The starting design is an antibody Fv directed at a lasso peptide biosynthesis PqqD family chaperone from Actinomycetes. All structures and effects described here are computed, not measured, and are judged at the predicted interface. HC and LC mark the binder's heavy and light chains, and numbering runs sequentially along each chain.

Target: MSVSLAAHVTVVDTDGDAMVLLDERTGKYRQLNPTGALVLRLLLRGATAEDAAAALAERYPQAGAGAGEDVARLLGALRQAGLLRH

Starting design: VH: EVQLVESGGDLVKPGGSLKLSCAASGFTVSKYEMSWVRQTPDKRLEWVATINQNGNVKYYPDTVKGRFTISRDNAKNTLYLQMSSLKSEDTAMYYCTRDEIPSRDYEHKETYWGQGTSVTVSS VL: NIMMTQSPSSLAVSAGEKVTMNCKSSQSLLFSRYKTNFLAWYQQKPGQSPKLLIYWDSKRASGVPDRFTGSGSGTDFTLTISSVQTEDLAVYYCHQDYMIPPWTFGGGTKLEIK

Structure prediction before any mutation:
């Protein structure tokens, strides 16, 4: 049930709140902005999508009513890119 | 019995490098997130690094980001902290810790700390 | 970053007395879905490494005596020792492990027994 990264995907630290995901098989990078990084860190720590949306809305009030859609969109994009474990 | 034993602490000059080790016994280290926490001479505690079960997710505070690298060798049941560009502010006792992330069906939380290994950064 | 502030920095009491010490976080540690504050208390006796005493603001870790009680709400937390024993001489740290890093400690409260 929990979200995890595919085994070949590594988080590469950046300065600040952003996050970079390295696909070790292809050498390609994907950068997450601070809101995406917050959501993914929460999900990797066992939060549900609903919990992550609540945390996103609390820290970034502008995300408010759209936070649930933002979390779902991020998860869909990461899955489509093959970055999450099935 | 769960044990964590740190080693590799030493006296080094500013700008130097040091690699700490944490030997785990009494549990399978690959099942847990593992962390380093340091205690400075004024007795303040500071979280330094965390690594997930597979080693592909690592976290650092800004104070050490870019200078420290946490890693694990699950086959050897061992955690590492590679430190470079050391500063006097890095002087501390370094503890290896095991923690569990709470789940929705929370049962209990366990945290284990080693005895620490001492790092002194001084001219 | 979540700042953790402890008070007092030190205190001394006689054995058998009740002790309360405080910890305040700069933001809520409540994850409302679980109704759980991600706040822990650690005890560090002289010459020893820290030991988990209380987690989720109020749950005692294994082997911790009933005289230790944690409580609190979103940003304000207390640790109470109902009848202090001589072996309780230690520094007590609060610690937040709220879902995202950095995870931070309070500055500690030193408890001495007269």
């Amino acid at each position: 049930m929990s979200v995890s990264l595919a085994a070949h995907v590594t988080v590469v630290d950046t300065d600040g709140d952003a996050m970079v995901l390295l696909d070790e098989r292809t050498g390609k990078y994907r950068q997450l902005n601070p809101t995406g990084a917050l959501v993914l860190r929460l999900l990797l720590r066992g939060a549900t999508a609903e919990d992550a949306a609540a945390a996103l809305a609390e820290r970034y009030p502008q995300a408010g009513a759209g936070a649930g859609e933002d979390v779902a969109r991020l998860l869909g994009a990461l899955r489509q890119a093959g970055l999450l474990r099935h | 019995e769960v044990q964590l034993v740190e080693s590799g602490g030493d006296l080094v000059k500013p700008g130097g490098s040091l690699k700490l080790s944490c030997a785990a016994s009494g549990f399978t280290v690959s099942k847990y997130e593992m962390s380093w926490v340091r205690q400075t001479p004024d007795k303040r505690l500071e979280w330094v690094a965390t690594i997930n079960q597979n080693g592909n997710v690592k976290y650092y505070p800004d104070t050490v980001k870019g200078r420290f690298t946490i890693s694990r060798d699950n086959a050897k049941n061992t955690l590492y902290l590679q430190m470079s560009s050391l500063k006097s502010e890095d002087t501390a006792m370094y503890y290896c810790t095991r923690d569990e992330i709470p789940s929705r069906d929370y049962e209990h939380k366990e945290t284990y700390w080693g005895q620490g290994t001492s790092v002194t950064v001084s001219s | 970053n979540i700042m953790m502030t402890q008070s007092p920095s030190s205190l001394a009491v006689s054995a058998g007395e009740k002790v309360t010490m405080n910890c305040k976080s700069s933001q809520s540690l409540l994850f409302s879905r679980y109704k759980t504050n991600f706040l822990a208390w650690y005890q560090q006796k002289p010459g020893q490494s820290p030991k988990l005493l209380i987690y989720w603001d109020s749950k005692r870790a294994s082997g911790v005596p009933d005289r230790f009680t944690g409580s609190g709400s979103g940003t304000d937390f207390t640790l109470t020792i109902s009848s202090v024993q001589t072996e309780d001489l230690a520094v007590y740290y609060c610690h937040q492990d709220y879902m995202i890093p950095p995870w931070t400690f309070g500055g500690g409260t030193k408890l001495e027994i007269k």

The Fv sits across a helical face of the target and a neighbouring strand. Target Arg45 forms a salt bridge with HC Glu33 and lies against HC Ile101, LC Met99 and LC Trp103. On one side, CDR-L1 gathers LC Phe31, Arg33 and Tyr34 around target Asp51. On the other, CDR-H2 reaches the target backbone through HC Asn56, hydrophobic side chains through HC Val57, and target Arg41 through HC Tyr59.

## Design 1: HC Tyr59Glu

With HC Tyr59Glu, the binder is predicted to grip the target about as well as before. The tyrosine's packing against target Arg41 gives way to a salt bridge. LC Ile100 also reaches that arginine, while HC Val57 loses target Leu44. The gains and losses may simply cancel, and the starting design remains the current lead.

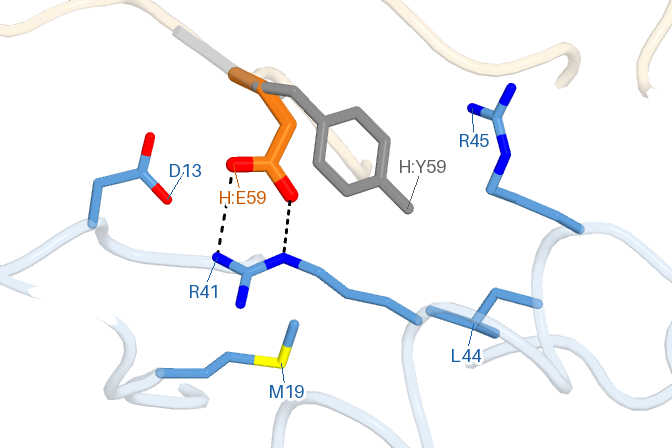
HC Tyr59Glu beside target Arg41, Leu44 and Arg45, with the old side chain gray, the new one orange and target residues blue. Only one of the repeated predictions is pictured each time, with dashes for its possible hydrogen bonds; the text follows the consensus of the predictions, so the two can differ.

## Design 2: LC Phe31Thr/Arg33Tyr

LC Phe31Thr/Arg33Tyr brings a loss of predicted affinity. Both original residues rest on target Asp51, and the arginine also pairs with its charge and touches target Glu50. The variant cannot be placed reliably, so its contacts are unknown and neither substitution can be singled out.

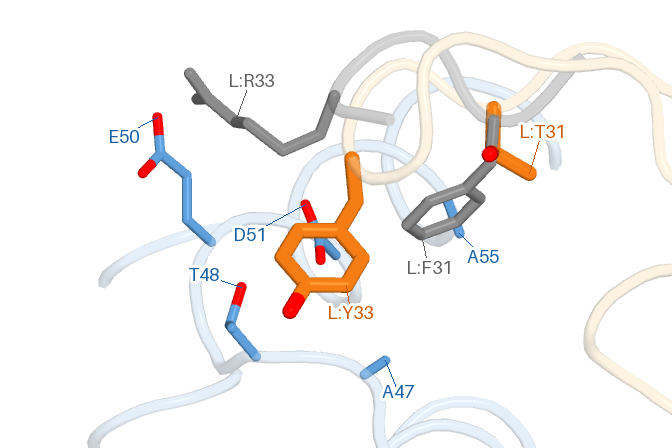
LC Phe31Thr/Arg33Tyr overlaid on the earlier pose, near target Glu50, Asp51 and Ala55.

## Design 3: LC Met99Leu/Ile100Leu

LC Met99Leu/Ile100Leu makes little difference to modelled binding. In CDR-L3, Met99 lies against target Leu42, Arg45 and Ala47, whereas leucine only grazes Leu42, Arg45 and Ala55. LC Leu100 keeps target Leu38 and adds Arg41. Looser packing at one position may offset better packing at the other, and the pair is not carried forward.

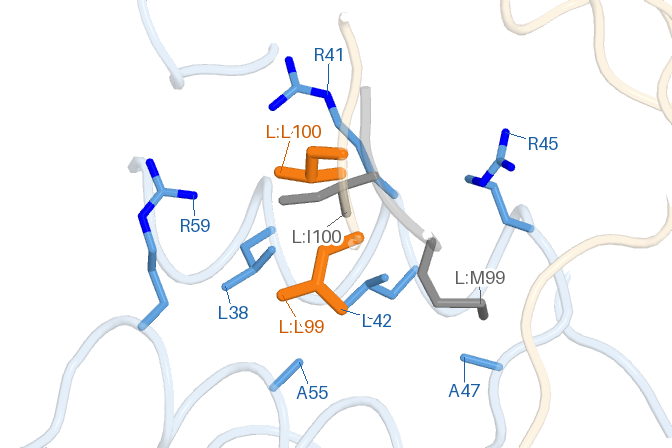
LC Met99Leu/Ile100Leu with target Leu38, Arg41, Leu42 and Arg45.

## Design 4: LC Arg33Ser

The binder is modified by LC Arg33Ser, and its predicted affinity falls. No dependable pose emerges. Serine is short and neutral, so it probably cannot replace the arginine's salt bridge to target Asp51 or its packing along the acidic Glu50 and Asp51 patch.

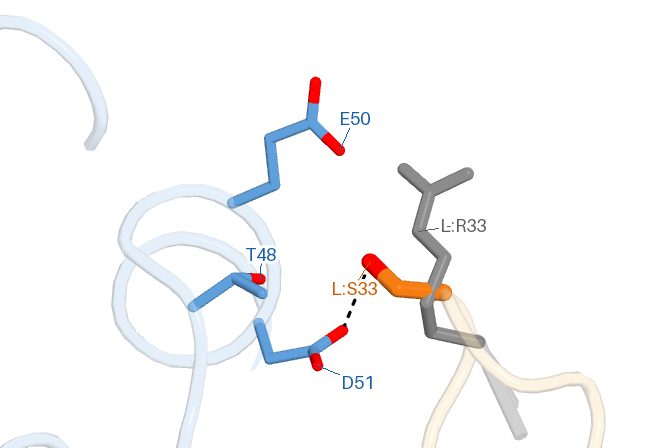
LC Arg33Ser near target Thr48, Glu50 and Asp51.

## Design 5: HC Asn56Trp

Relative to the current lead, HC Asn56Trp is predicted to bind worse. The asparagine hydrogen-bonds to the backbone of target Ala6 and Val9, and its own backbone pairs with that of target Val11. A bulky indole may not fit so close to the target's main chain, though the variant's placement is too uncertain to show this.

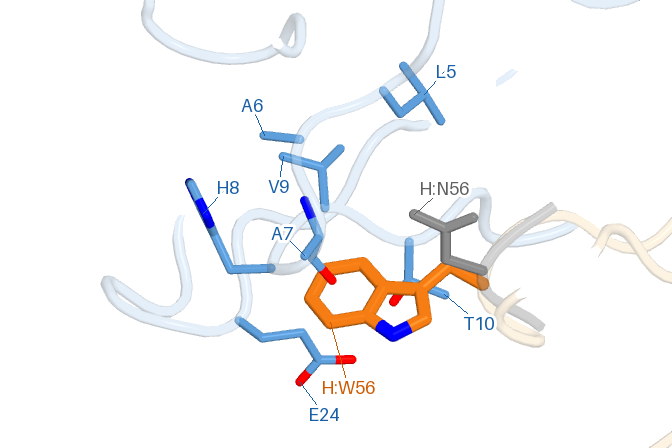
HC Asn56Trp overlaid on the earlier pose, near target Leu5, Ala6 and Val9.

## Design 6: HC Asn56Ser

Given HC Asn56Ser, binding is expected to diminish. Again the new contacts are unresolved. Serine is polar but may be too short to reach the backbone groups that asparagine binds, which suggests that avoiding bulk is not enough here.

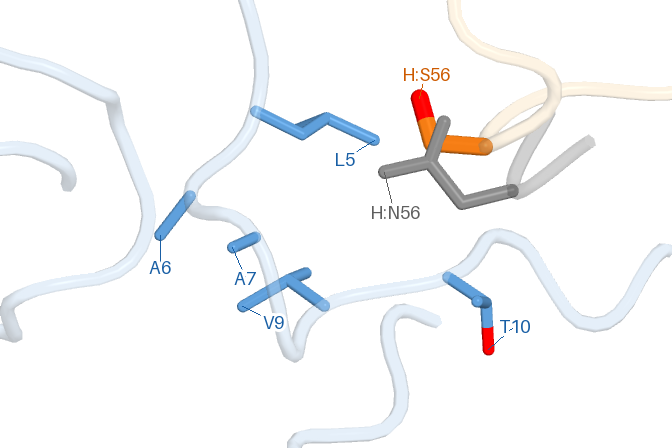
HC Asn56Ser beside target Leu5, Ala6 and Val9.

## Design 7: LC Phe31Ile

With LC Phe31Ile, the modelled grip on the target weakens. Phenylalanine lies against target Asp51, while the isoleucine variant has no trustworthy pose. Both side chains are hydrophobic, so the ring's flat shape or reach probably matters.

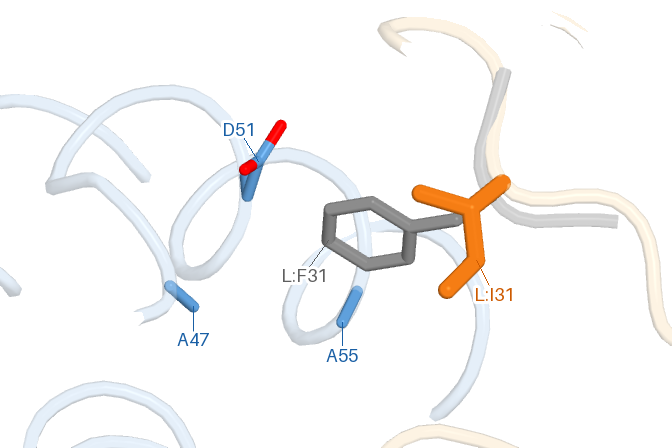
LC Phe31Ile near target Ala47, Asp51 and Ala55.

## Design 8: HC Ile101Trp

HC Ile101Trp gives a large gain in predicted affinity. Isoleucine at this CDR-H3 position meets only target Arg45. Tryptophan spreads over Leu42, Arg45, Gly46, Ala47 and Asp51, and hydrogen-bonds to Asp51. The indole seems to suit this site by offering both a broad packing surface and an NH donor for the carboxylate.

CDR-L1 gains too: LC Phe31 and Arg33 reach target Ala54, and LC Ser32 makes a backbone hydrogen bond to target Glu58. This design becomes the current lead.

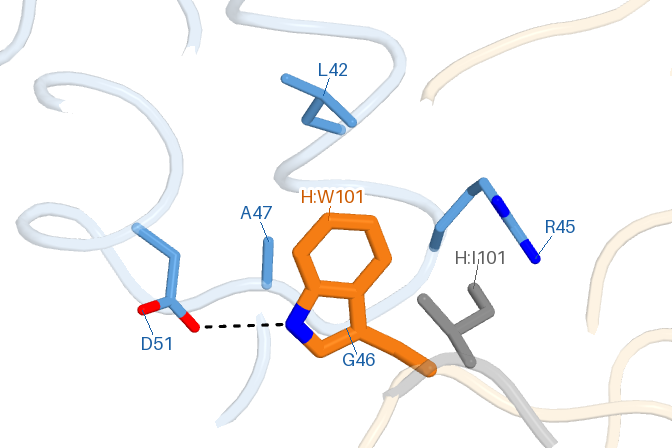
HC Ile101Trp with target Leu42, Arg45, Gly46, Ala47 and Asp51, the old binder overlaid on the new pose.

## Design 9: HC Trp101Ile/LC Arg33Lys

HC Trp101Ile/LC Arg33Lys weakens computed binding. The restored isoleucine only brushes target Arg45, and LC Met99 loses a backbone hydrogen bond to that residue. Lysine forms salt bridges with target Glu50 and Asp51 but lacks the arginine's packing. Design 8 points to removal of the indole as a likely cause, but the lysine's own effect is not isolated.

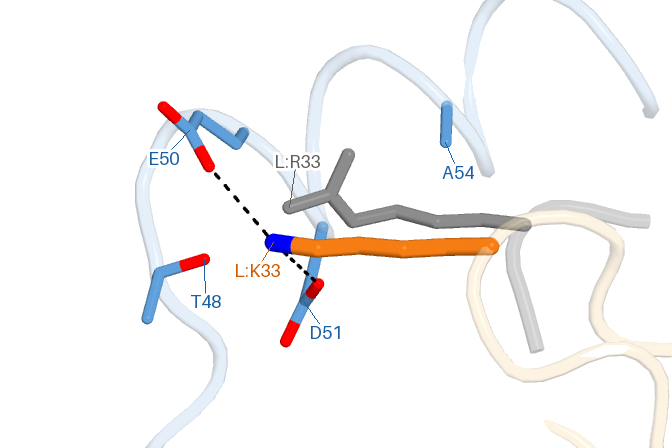
LC Arg33Lys near target Glu50, Asp51 and Ala54.

## Design 10: LC Ile100Leu

The binder is modified by LC Ile100Leu alone, and its predicted affinity rises. Isoleucine touches target Leu38, Arg41 and Leu42, whereas leucine shifts along the helix to Arg41, Leu42 and Arg45. Elsewhere, HC Glu33 adds packing against target Arg45, HC Asn54 hydrogen-bonds to the target Leu5 backbone, and HC Tyr59 hydrogen-bonds to target Arg41.

Branching farther from the backbone may let the side chain settle better against the helix. Design 3 also carries this leucine, but without LC Met99 or HC Trp101, so context may account for the difference. The substitution joins HC Trp101 in the current lead.

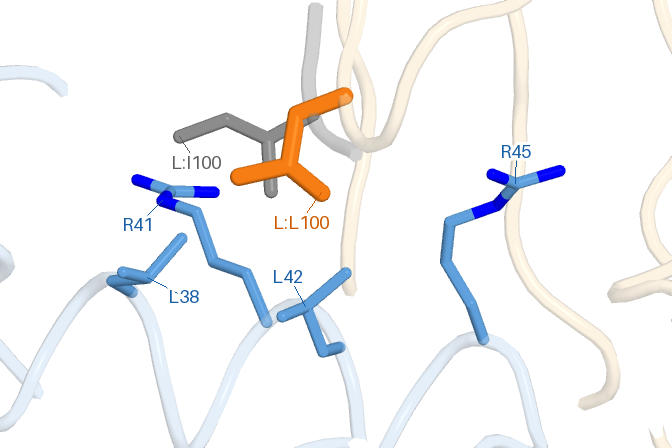
LC Ile100Leu with target Leu38, Arg41, Leu42 and Arg45.

## Design 11: HC Tyr59Glu

Relative to the current lead, HC Tyr59Glu is now predicted to bind worse. Glutamate again forms a salt bridge with target Arg41, but here it replaces a tyrosine that supplies a hydrogen bond as well as packing. LC Leu100 also loses target Arg45. The exchange that is about even in design 1 apparently costs more in this setting.

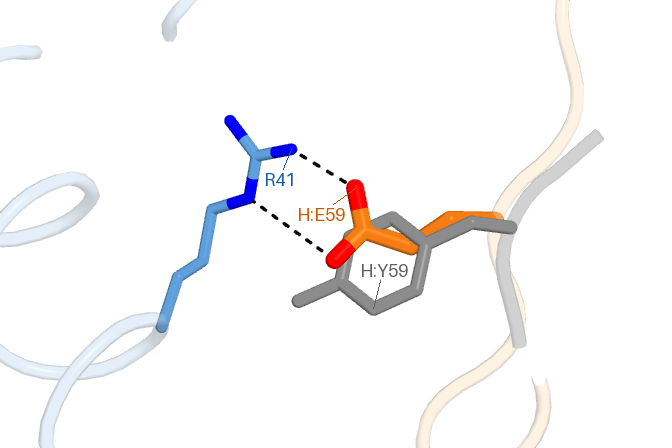
HC Tyr59Glu beside target Arg41.

## Design 12: LC Phe31Tyr

Given LC Phe31Tyr, binding is expected to drop sharply. Phenylalanine covers target Asp51, Ala54 and Ala55. Tyrosine stays against Asp51 and hydrogen-bonds to its side chain and backbone, but leaves the alanines. HC Trp101 loses its hydrogen bond to target Asp51, and the bonds that HC Asn54 and Tyr59 gain in design 10 disappear. The hydroxyl may compete with the indole or shift how the Fv sits.

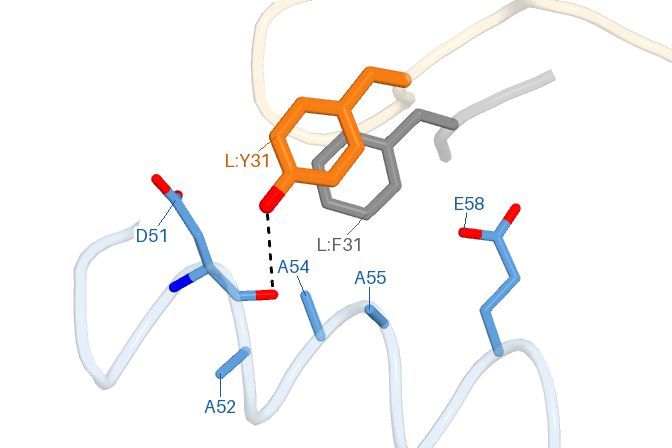
LC Phe31Tyr near target Asp51, Ala54 and Ala55.

## Design 13: HC Asn56Asp/Val57Ile

With HC Asn56Asp/Val57Ile, the binder is predicted to grip the target better. In the current lead, HC Asn56 touches target Leu5 and hydrogen-bonds to the Val9 backbone. Aspartate bonds to the Leu5 backbone instead and lies against Leu5 and Leu44. The larger HC Ile57 keeps target Val11 and adds Arg41 and Leu44.

HC Asn52 and Gln53 gain hydrogen bonds to the backbone of target Leu44 and Arg45, respectively, while HC Asn54 and Tyr59 lose theirs to target Leu5 and Arg41. CDR-H2 appears to reseat toward the end of the helix, though neither substitution can take the credit alone. Both enter the current lead.

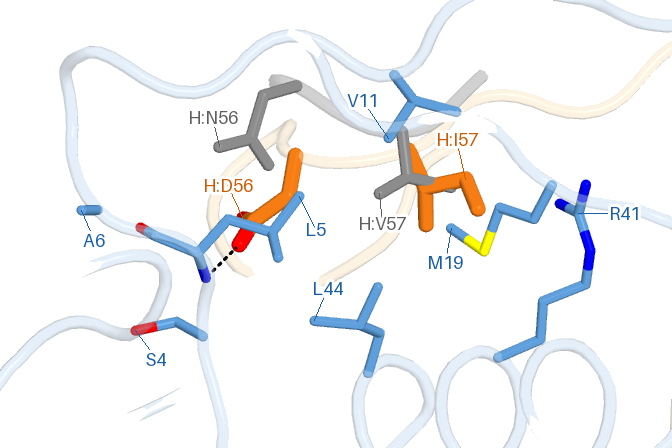
HC Asn56Asp/Val57Ile with target Leu5, Val11, Arg41 and Leu44.

## Design 14: LC Phe31Tyr

On this background, LC Phe31Tyr brings a loss of predicted affinity. The ring keeps target Ala54 and Ala55 this time, but trades packing against Asp51 for a hydrogen bond to its backbone. LC Tyr34 also stops packing against that aspartate. As in design 12, the hydroxyl seems to disturb the fit around target Asp51 more than its bonding repays.

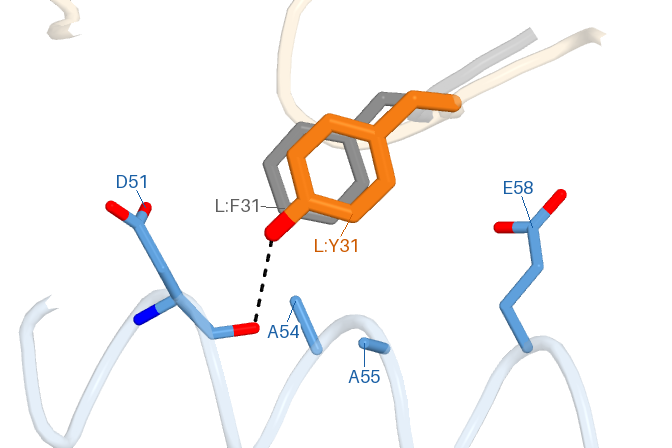
LC Phe31Tyr beside target Asp51, Ala54, Ala55 and Glu58.

## Design 15: HC Trp101Gln

HC Trp101Gln makes modelled binding far weaker, and the variant cannot be positioned with confidence. Glutamine could in principle donate a hydrogen bond to target Asp51, but it lacks the ring that covers Leu42, Arg45, Gly46 and Ala47. Together with the isoleucine results, this suggests that neither a polar group nor a small hydrophobe replaces the indole.

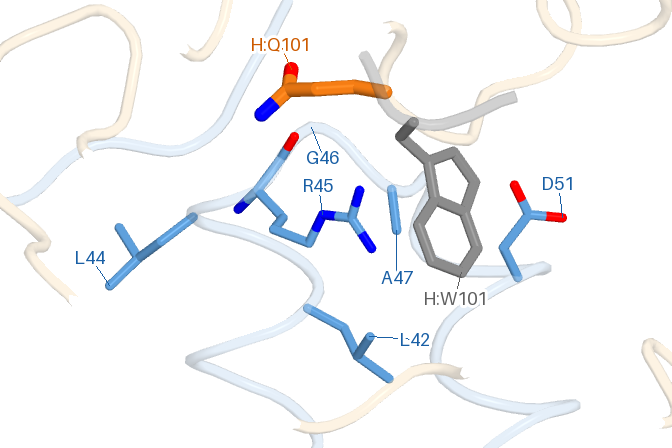
HC Trp101Gln overlaid on the earlier pose, near target Leu42, Arg45, Ala47 and Asp51.

## The final lead and what the predictions favor

The best design overall is design 13, which carries HC Asn56Asp/Val57Ile/Ile101Trp and LC Ile100Leu. It is predicted to bind far better than the start, and its interface is modelled with confidence.

Final design: VH: EVQLVESGGDLVKPGGSLKLSCAASGFTVSKYEMSWVRQTPDKRLEWVATINQNGDIKYYPDTVKGRFTISRDNAKNTLYLQMSSLKSEDTAMYYCTRDEWPSRDYEHKETYWGQGTSVTVSS VL: NIMMTQSPSSLAVSAGEKVTMNCKSSQSLLFSRYKTNFLAWYQQKPGQSPKLLIYWDSKRASGVPDRFTGSGSGTDFTLTISSVQTEDLAVYYCHQDYMLPPWTFGGGTKLEIK

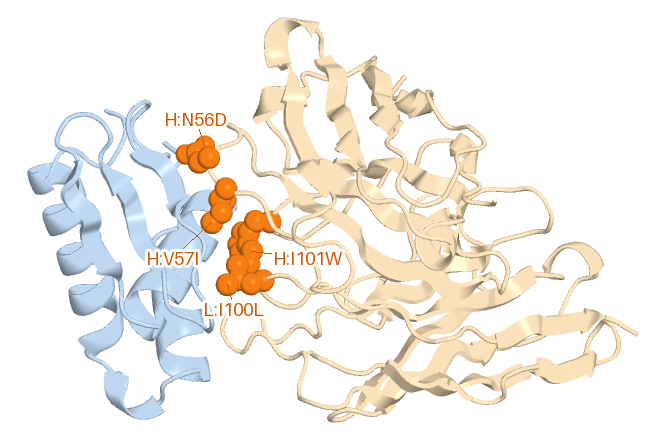
The whole final complex, with the target pale blue, the binder pale orange and side chains that differ from the start as orange spheres.

The predictions favor a binder built around target Arg45 and Asp51, above all with tryptophan at HC 101 to span them. Around target Asp51, they favor a plain aromatic ring at LC 31 and a long, positively charged side chain at LC 33, with arginine the best supported. Along the helix bearing target Arg41 and Leu42, they favor leucine at LC 100 and tyrosine at HC 59. Near target Leu5, Val11 and Leu44, the preferred pairing is an asparagine-sized polar residue at HC 56 with a branched hydrophobe at HC 57, best as aspartate and isoleucine together. HC Glu33, LC Tyr34 and LC Trp103 also carry contacts, but no substitution tests them.

The changes to avoid are a smaller side chain at HC 101, tryptophan or serine at HC 56, serine at LC 33, and removing or hydroxylating the ring at LC 31. In these models, a new salt bridge at HC 59 or hydrogen bond at LC 31 brings no gain when it displaces existing packing.